The target is a hydrogenase maturation protease from Cyanobacteriota.

Target sequence: MKTLVIGYGNTLRGDDGVGYRVAEAIETWDWANVEAYPCHQLTPDLAALLAEQDRVFFVDASQPQNPPSPLVLTRLDLKTAASPTFTGHHSTPMDLLILTQQLYGQSPLAYTLLLPTWAMGYGEDLSPIAERGMRQGLRWLQEWLLTSA

Starting minibinder sequence: SFAEFIEALIELKFKMREKAIAEGDPNPDNQEPVIVEVTMKLAGEEALLKAKAYPGQIFIEFPNA

Predicted starting complex, target first:
């Protein structure tokens, strides 16, 4: 199963970069059926890449909260998508899936994985909460991808 | 396998949502979660995880990690 992992966020804003860093780590796995794509934000040109995949994971930071969020996996449901209106930047996973379906007549099986966060001030460092969430997310994704050949 | 377990939880909750819609439930997404505590291999190590499954969503915790 051809799989894409898009991890996104601003690595200069503390925990907002946790999704990006997950994708960076997965790049080092060098697995034949898994492509990792770290980026700072989602852009419409990614639709062409999505159209080539059987499955995509969007890895992102959750909103900071107290107590910290658990890991949250969501399967995106495209069947409730409304008619295509491009009223701004395509900045969400759902927007990208809608665009992919419209342009290519197909879309991958898609999930979002939200990781816990605590602090998004200037800096590249992850909080202990985000760093633990990153390690948990990597272990979770690794097992899923290894067992779903 | 782990992947099959996760996909089965997701599919179960979608099937329960579909049944609620077919039965005329006005709030088909307002379901009690399925709560599972399991010990599974994650990257070659045993780990305890707690999952709460809702339609289309799974909340995942590692209570002792």
């Amino acid at each position: 199963m051809k799989t894409l992992v898009i991890g996104y966020g601003n690595t200069l804003r503390g925990d907002d970069g946790v999704g990006y860093r997950v994708a960076e780590a997965i790049e080092t796995w060098d697995w034949a059926n898994v492509e990792a794509y770290p980026c700072h934000q989602l852009t419409p040109d990614l639709a062409a890449l999505l159209a080539e995949q059987d499955r995509v994971f969007f890895v992102d930071a959750s909103q900071p909260q107290n107590p910290p969020s658990p890991l949250v996996l969501t399967r995106l449901d495209l069947k409730t998508a409304a008619s295509p209106t491009f009223t701004g930047h395509h900045s969400t996973p759902m927007d990208l899936l809608i665009l992919t379906q419209q342009l290519y007549g197909q879309s991958p099986l898609a999930y979002t994985l939200l990781l816990p966060t605590w602090a998004m001030g200037y800096g590249e460092d992850l909080s202990p909460i985000a760093e633990r969430g990153m390690r948990q997310g990597l272990r979770w994704l690794q097992e899923w991808l290894l067992t779903s050949a | 396998s782990f992947a099959e377990f996760i996909e089965a939880l997701i599919e179960l909750k979608f099937k329960m949502r579909e049944k609620a819609i077919a039965e005329g439930d006005p709030n088909p997404d307002n379901q009690e979660p399925v709560i599972v505590e399991v010990t599974m291999k994650l990257a070659g190590e045993e780990a305890l995880l707690k999952a709460k499954a809702y339609p289309g969503q799974i909340f995942i915790e590692f209570p002792n990690a």

All structures, and all judgments of whether a change helped, hurt or preserved binding, were computed rather than measured.

## Design 1: A43E

A43E in the binder likely left it on par with the starting design. Ala43, in a loop, had only grazed the target's Gln142 and Glu143, and the longer, acidic glutamate found no lasting partner. The starting design remained the current lead.

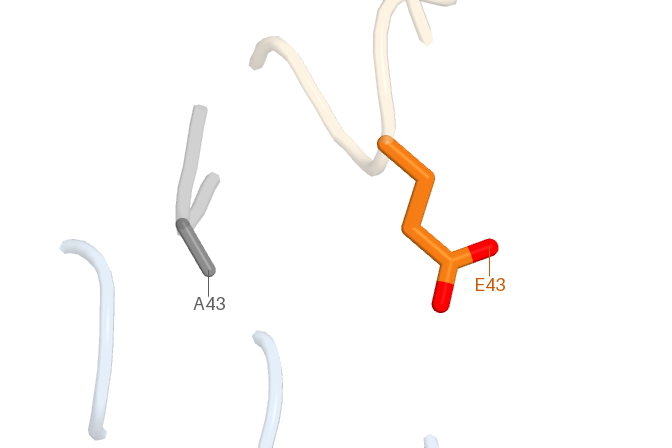
A43E is shown with the old binder laid onto the new pose, the old side chain gray and the new one orange; target residues, blue in other close-ups, are too distant to appear. In every panel, a dashed line is a polar contact in that particular model; the text follows the consensus of the predictions, so the two can differ.

## Design 2: A65D

The A65D variant was built from the current lead and was predicted to be the stronger binder. Ala65, the binder's last residue, had lain at the fringe of the target's Arg132 and Gln136. Aspartate formed a hydrogen bond to Gln136, and its negative charge probably suited this arginine-rich helix. A65D was carried forward.

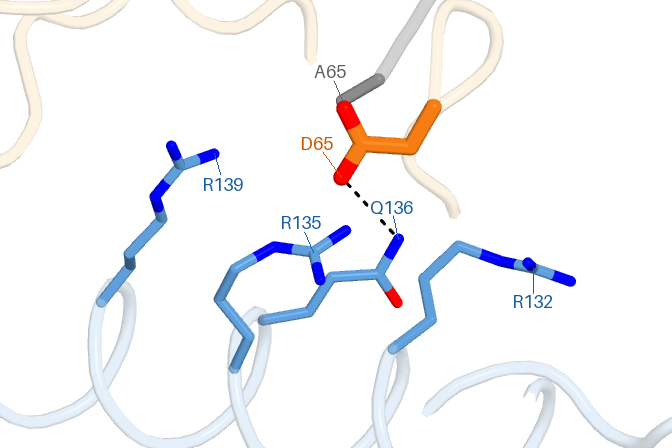
A65D is shown beside the target's Arg132, Arg135, Gln136 and Arg139.

## Design 3: L49W and F62K

The variant with L49W and F62K was modelled as a severely compromised binder. Leu49, in the binder's second strand, had brushed the target's Trp140, while Phe62, in the third strand, had rested against Gln136. The variant could not be placed reliably on the target, so its contacts were unknown. Added bulk at 49 or a charge in place of the ring at 62 could have been responsible, and neither was kept.

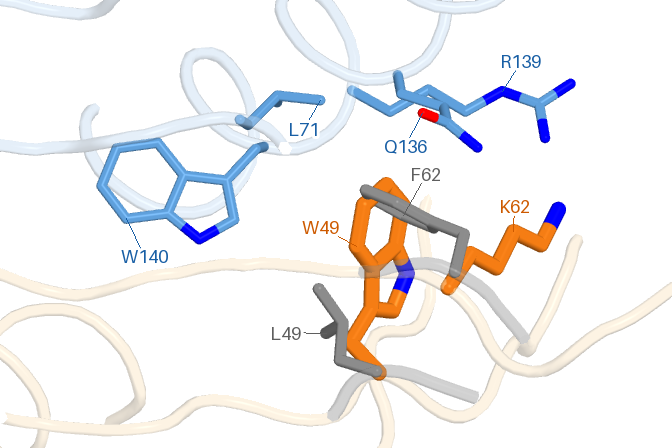
L49W and F62K are shown with the target's Leu71, Gln136, Arg139 and Trp140.

## Design 4: L42K and F62P

The L42K and F62P replacements sharply reduced predicted affinity. Leu42, in the binder's first strand, had leaned on the target's Glu143, whereas lysine only skimmed Gln142. Pro62 scarcely reached the target's Gln136, and the binder's Asp65 lost its hydrogen bond to that residue. Proline lacks a backbone NH and may have distorted the strand, but the two effects could not be separated. Both replacements were dropped.

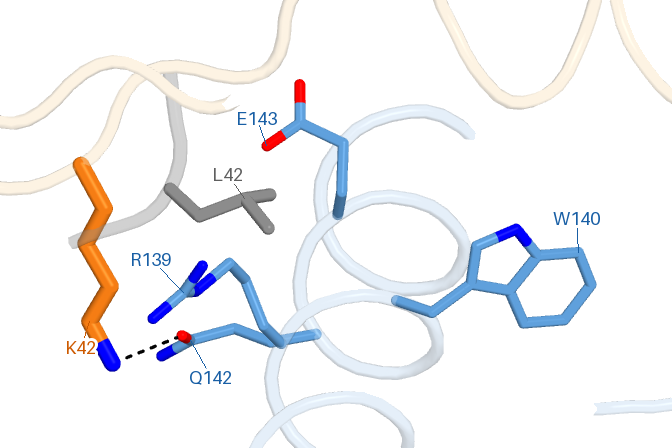
L42K is shown near the target's Arg139, Trp140, Gln142 and Glu143.

## Design 5: I10F

With I10F, computed affinity improved over the current lead. Ile10, in the binder's first helix, had contacted the target's Arg75. Phenylalanine kept that contact and also reached Leu73 and Tyr111, suggesting that a broad ring covered this largely nonpolar patch more fully. The binder's Gln57 also shifted its packing from the target's Thr74 to Val72. I10F joined A65D in the current lead.

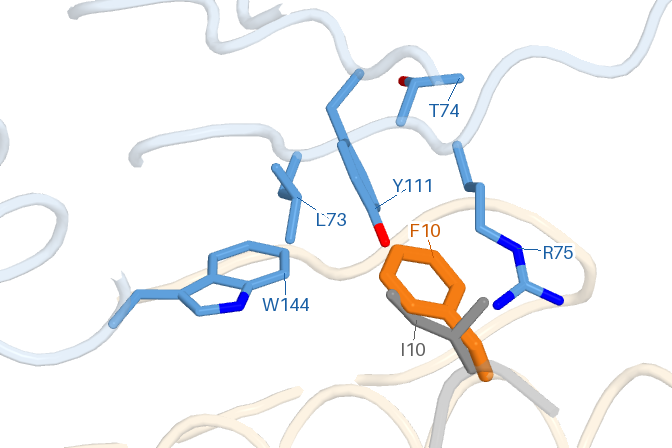
I10F is shown among the target's Leu73, Thr74, Arg75, Tyr111 and Trp144.

## Design 6: F62S

F62S likely made a far poorer binder than the current lead. Serine traded the ring's packing against the target's Gln136 for a hydrogen bond to it. The binder's Asp65 lost both its own bond to Gln136 and a salt bridge to Arg135, and Gln57 moved back toward the target's Thr74.

Because this replacement came alone, it showed that position 62 mattered in its own right. The large nonpolar ring probably held the end of the binder against the target helix, a reading that also fitted the designs containing lysine or proline there. Phe62 stayed.

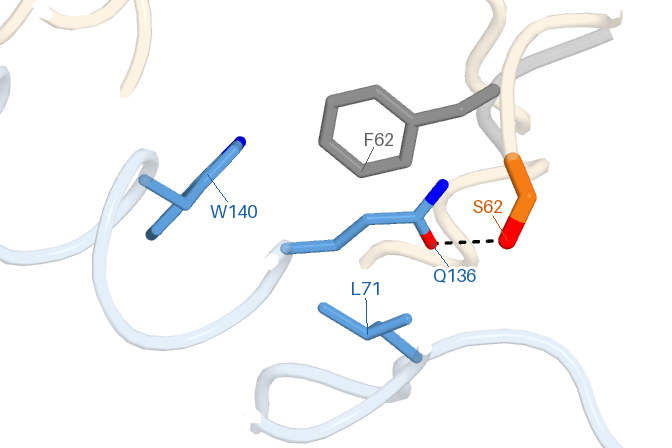
F62S is shown with the target's Leu71, Gln136 and Trp140.

## Design 7: F10H and A47D

Built from the current lead, the variant with F10H and A47D was predicted to be much the weaker binder. His10 still met the target's Leu73 and Arg75 but lost Tyr111. In the second strand, Asp47 turned a glancing contact with the target's Arg139 into packing and a salt bridge, and the binder's Glu7 gained contact with Trp144. The smaller, more polar ring at 10 may have outweighed these gains, although aspartate, a poor strand former, could have carried its own cost. Neither was retained.

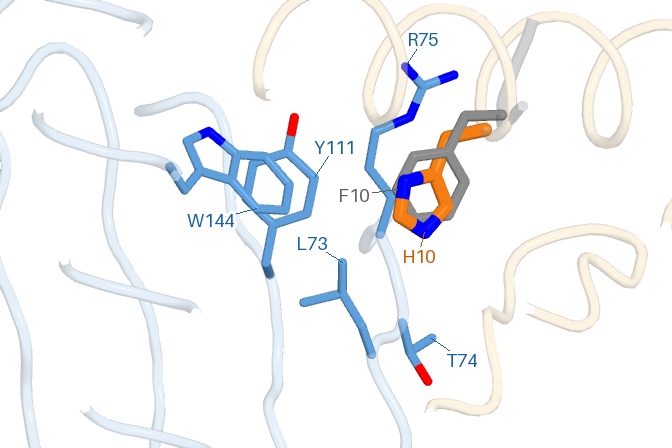
F10H is shown among the target's Leu73, Thr74, Arg75, Tyr111 and Trp144.

## Design 8: I58L

Variant I58L behaved in the predictions as roughly equivalent to the current lead. Position 58, in the third strand, paired with the target's Leu73 through a backbone hydrogen bond, which leucine preserved. It added side-chain contact with Leu73, and the binder's Ala43 met Arg139, but these brought no clear benefit. Ile58 was kept.

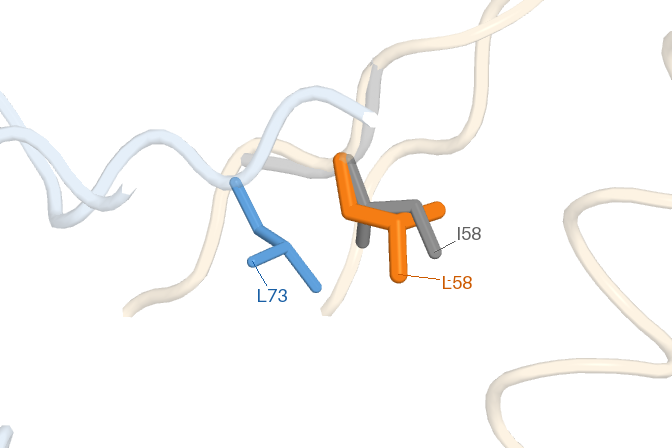
I58L is shown next to the target's Leu73.

## Design 9: E11D

The E11D replacement left predicted affinity about the same. From the first helix, Glu11 had formed a salt bridge with the target's Arg75, and the shorter aspartate did too, suggesting that either acid could reach. The binder's Glu7 also picked up contact with the target's Tyr111. The current lead was unchanged.

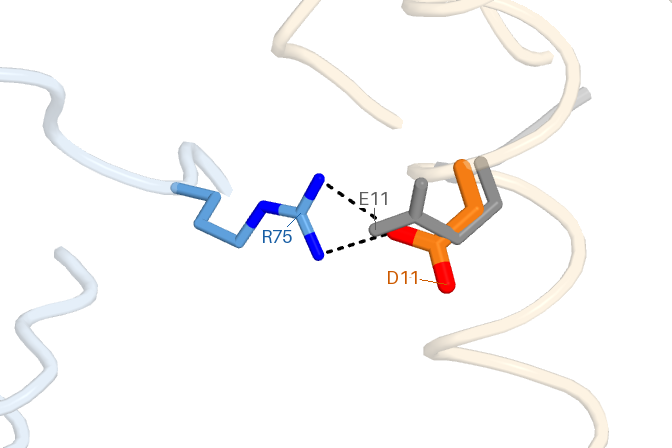
E11D is shown with the target's Arg75.

## Design 10: M40Q

With M40Q, computed affinity stayed near that of the current lead. Met40, in the first strand, had made no consistent target contact. Glutamine hydrogen-bonded to the backbone of the target's Arg139 and lay against Arg139 and Glu143. The binder's Leu42 shifted from Glu143 to Gln142, while its Phe2 and Ile58 gained packing. The contacts did not explain the lack of improvement, and M40Q was set aside.

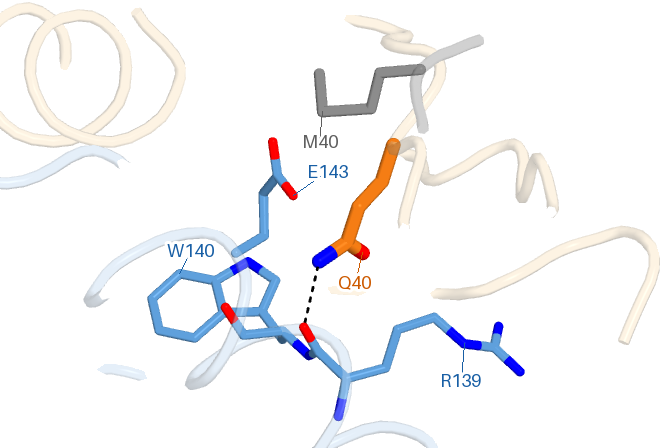
M40Q is shown beside the target's Arg139, Trp140 and Glu143.

## Design 11: A43S and G56N

A43S and G56N together likely gave a poorer binder than the current lead. Ser43 gained a hydrogen bond to the target's Gln142, and Asn56 kept the backbone bond that glycine had made with Arg75. The neighbouring Gln57 moved its packing from the target's Val72 to Thr74. Glycine may have better suited the loop entering the third strand, but neither replacement was tested alone. Both were discarded.

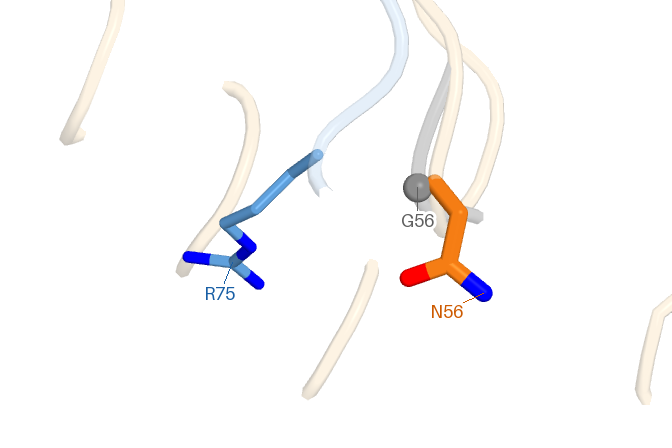
G56N is shown next to the target's Arg75.

## Design 12: Q57R

The Q57R variant, made from the current lead, was predicted to be neither clearly stronger nor weaker. Arginine kept this third-strand position against the target's Val72 but gave up the hydrogen bond to Thr74, and the binder's Ser1 lost contact with Thr147. That hydrogen bond therefore seemed dispensable. The current lead kept Gln57.

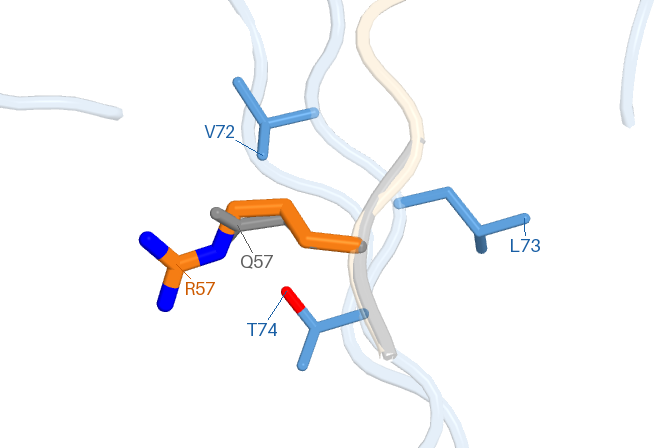
Q57R is shown along the target's Val72, Leu73 and Thr74.

## Design 13: F2L and P63L

The variant with F2L and P63L was modelled as an improved binder. Leu2, in the first helix, touched the same target residues as phenylalanine had: Trp140, Glu143 and Trp144. Loop position 63 had no persistent target contact before or after, and the binder's Ala3 lost its contacts with Thr147 and Ser148, including a backbone hydrogen bond.

These contacts did not account for the gain. Leucine may have fitted better against the tryptophans, or removing proline may have relaxed the backbone beside Phe62. Both replacements were carried forward.

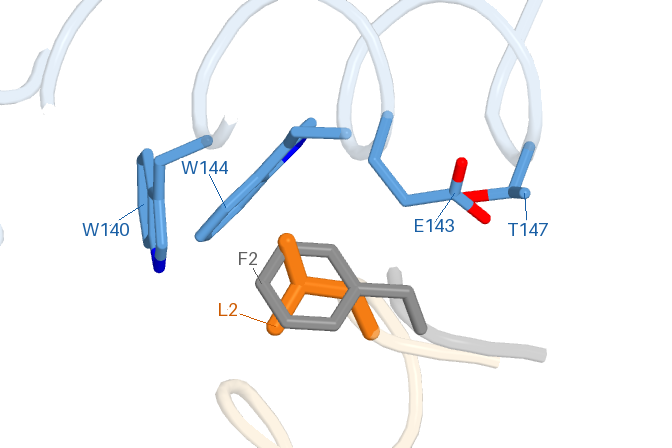
F2L is shown with the target's Trp140, Glu143, Trp144 and Thr147.

## Design 14: E11D

The E11D replacement, repeated on the updated lead, again preserved predicted affinity. Aspartate maintained the salt bridge to the target's Arg75, while the binder's Glu7 and Leu42 gained contacts with Tyr111 and Arg139, respectively. The length of the acid seemed to matter little in either background, and Glu11 stayed.

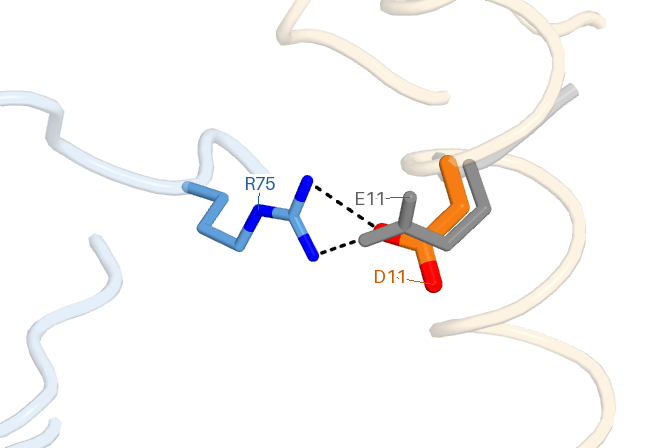
E11D is shown beside the target's Arg75.

## Design 15: M40Q

With M40Q on the updated lead, expected affinity was about unchanged. This time neither methionine nor glutamine held a target contact, although the binder's Leu42 gained one with Arg139. The hydrogen bond from design 10 did not recur, suggesting that it had been marginal. Met40 was kept.

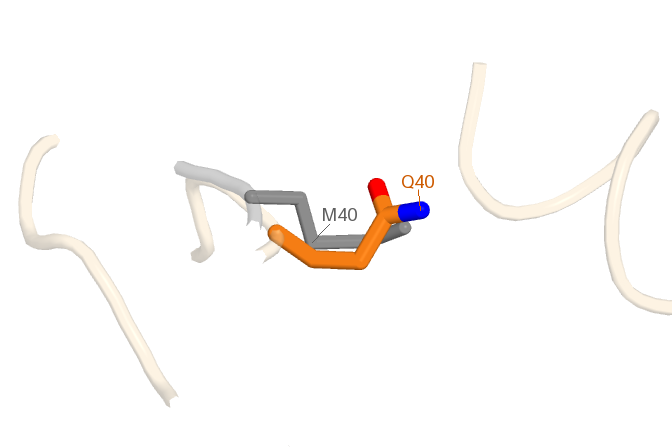
M40Q is shown with no target residue near enough to draw.

## Design 16: K41H

K41H in the binder likely left it level with the current lead. Lysine and histidine at this first-strand position both only grazed the target's Glu143, so there was apparently little interaction to lose. The replacement was not adopted.

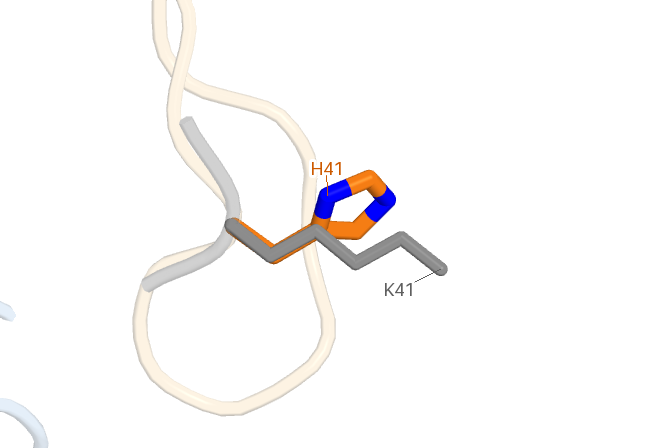
K41H is shown without target residues, none being close enough.

## Design 17: E11F and I58H

The variant with E11F and I58H was built from the current lead and was predicted to bind far more weakly. Glu11 had formed a salt bridge with the target's Arg75, and Ile58 had paired with the backbone of Leu73. No dependable bound structure emerged for the variant. Phenylalanine could not supply the salt bridge, and histidine put a polar ring beside a nonpolar target residue, so either or both may have caused the loss. Neither was kept.

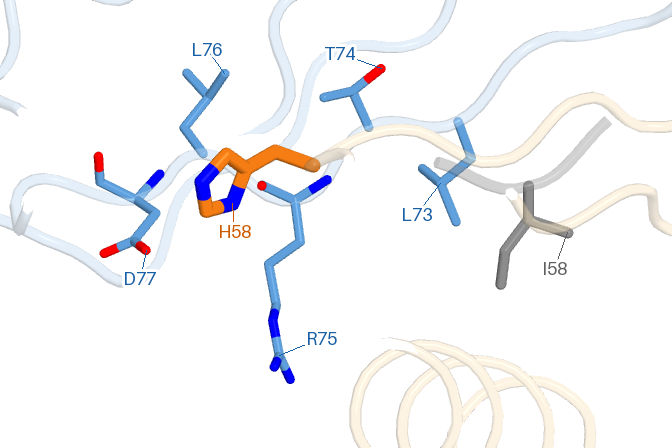
I58H is shown with the variant laid onto the earlier design's pose, beside the target's Leu73, Thr74, Arg75, Leu76 and Asp77.

## What the predictions favored

The best design overall was design 13, which carried F2L, I10F, P63L and A65D. It was predicted to bind far better than the starting design, and its interface was modelled with confidence.

Final sequence: SLAEFIEALFELKFKMREKAIAEGDPNPDNQEPVIVEVTMKLAGEEALLKAKAYPGQIFIEFLND

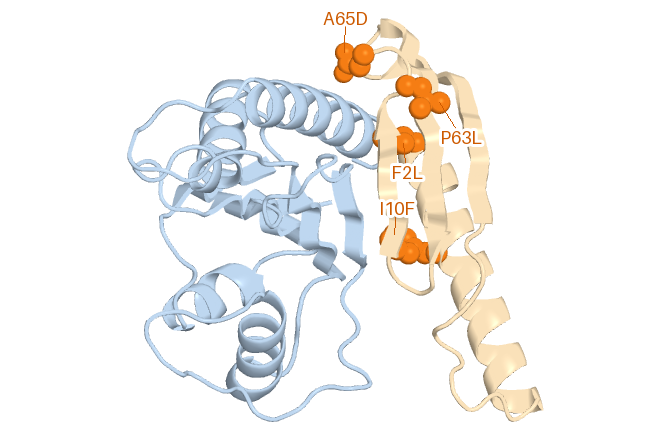
The final complex is shown with the target pale blue, the binder pale orange and the side chains that differ from the start as orange spheres.

The predictions favored a binder that paired with the target's strand, using the backbone of Gly56, Ile58 and Ile60 to bond with Arg75, Leu73 and Leu71. Isoleucine or leucine served at 58, and glutamine or arginine at 57. Nonpolar binder side chains at 2, 3, 6 and 60 covered the target's Trp140 and Trp144. Phenylalanine was preferred at 10, against the target's Leu73, Arg75 and Tyr111, and at 62, against Gln136. Acids complemented the target's arginines, with either glutamate or aspartate at 11 for Arg75, and aspartate at 65 for Arg135 and nearby Gln136.

The clearest thing to avoid was losing Phe62, since every design without it fared far worse. The predictions also disfavored F10H with A47D, E11F with I58H and, less severely, A43S with G56N, though only as pairs. Single replacements at binder positions 40, 41 and 43 made little difference, and an extra hydrogen bond or salt bridge was no guarantee of better predicted binding.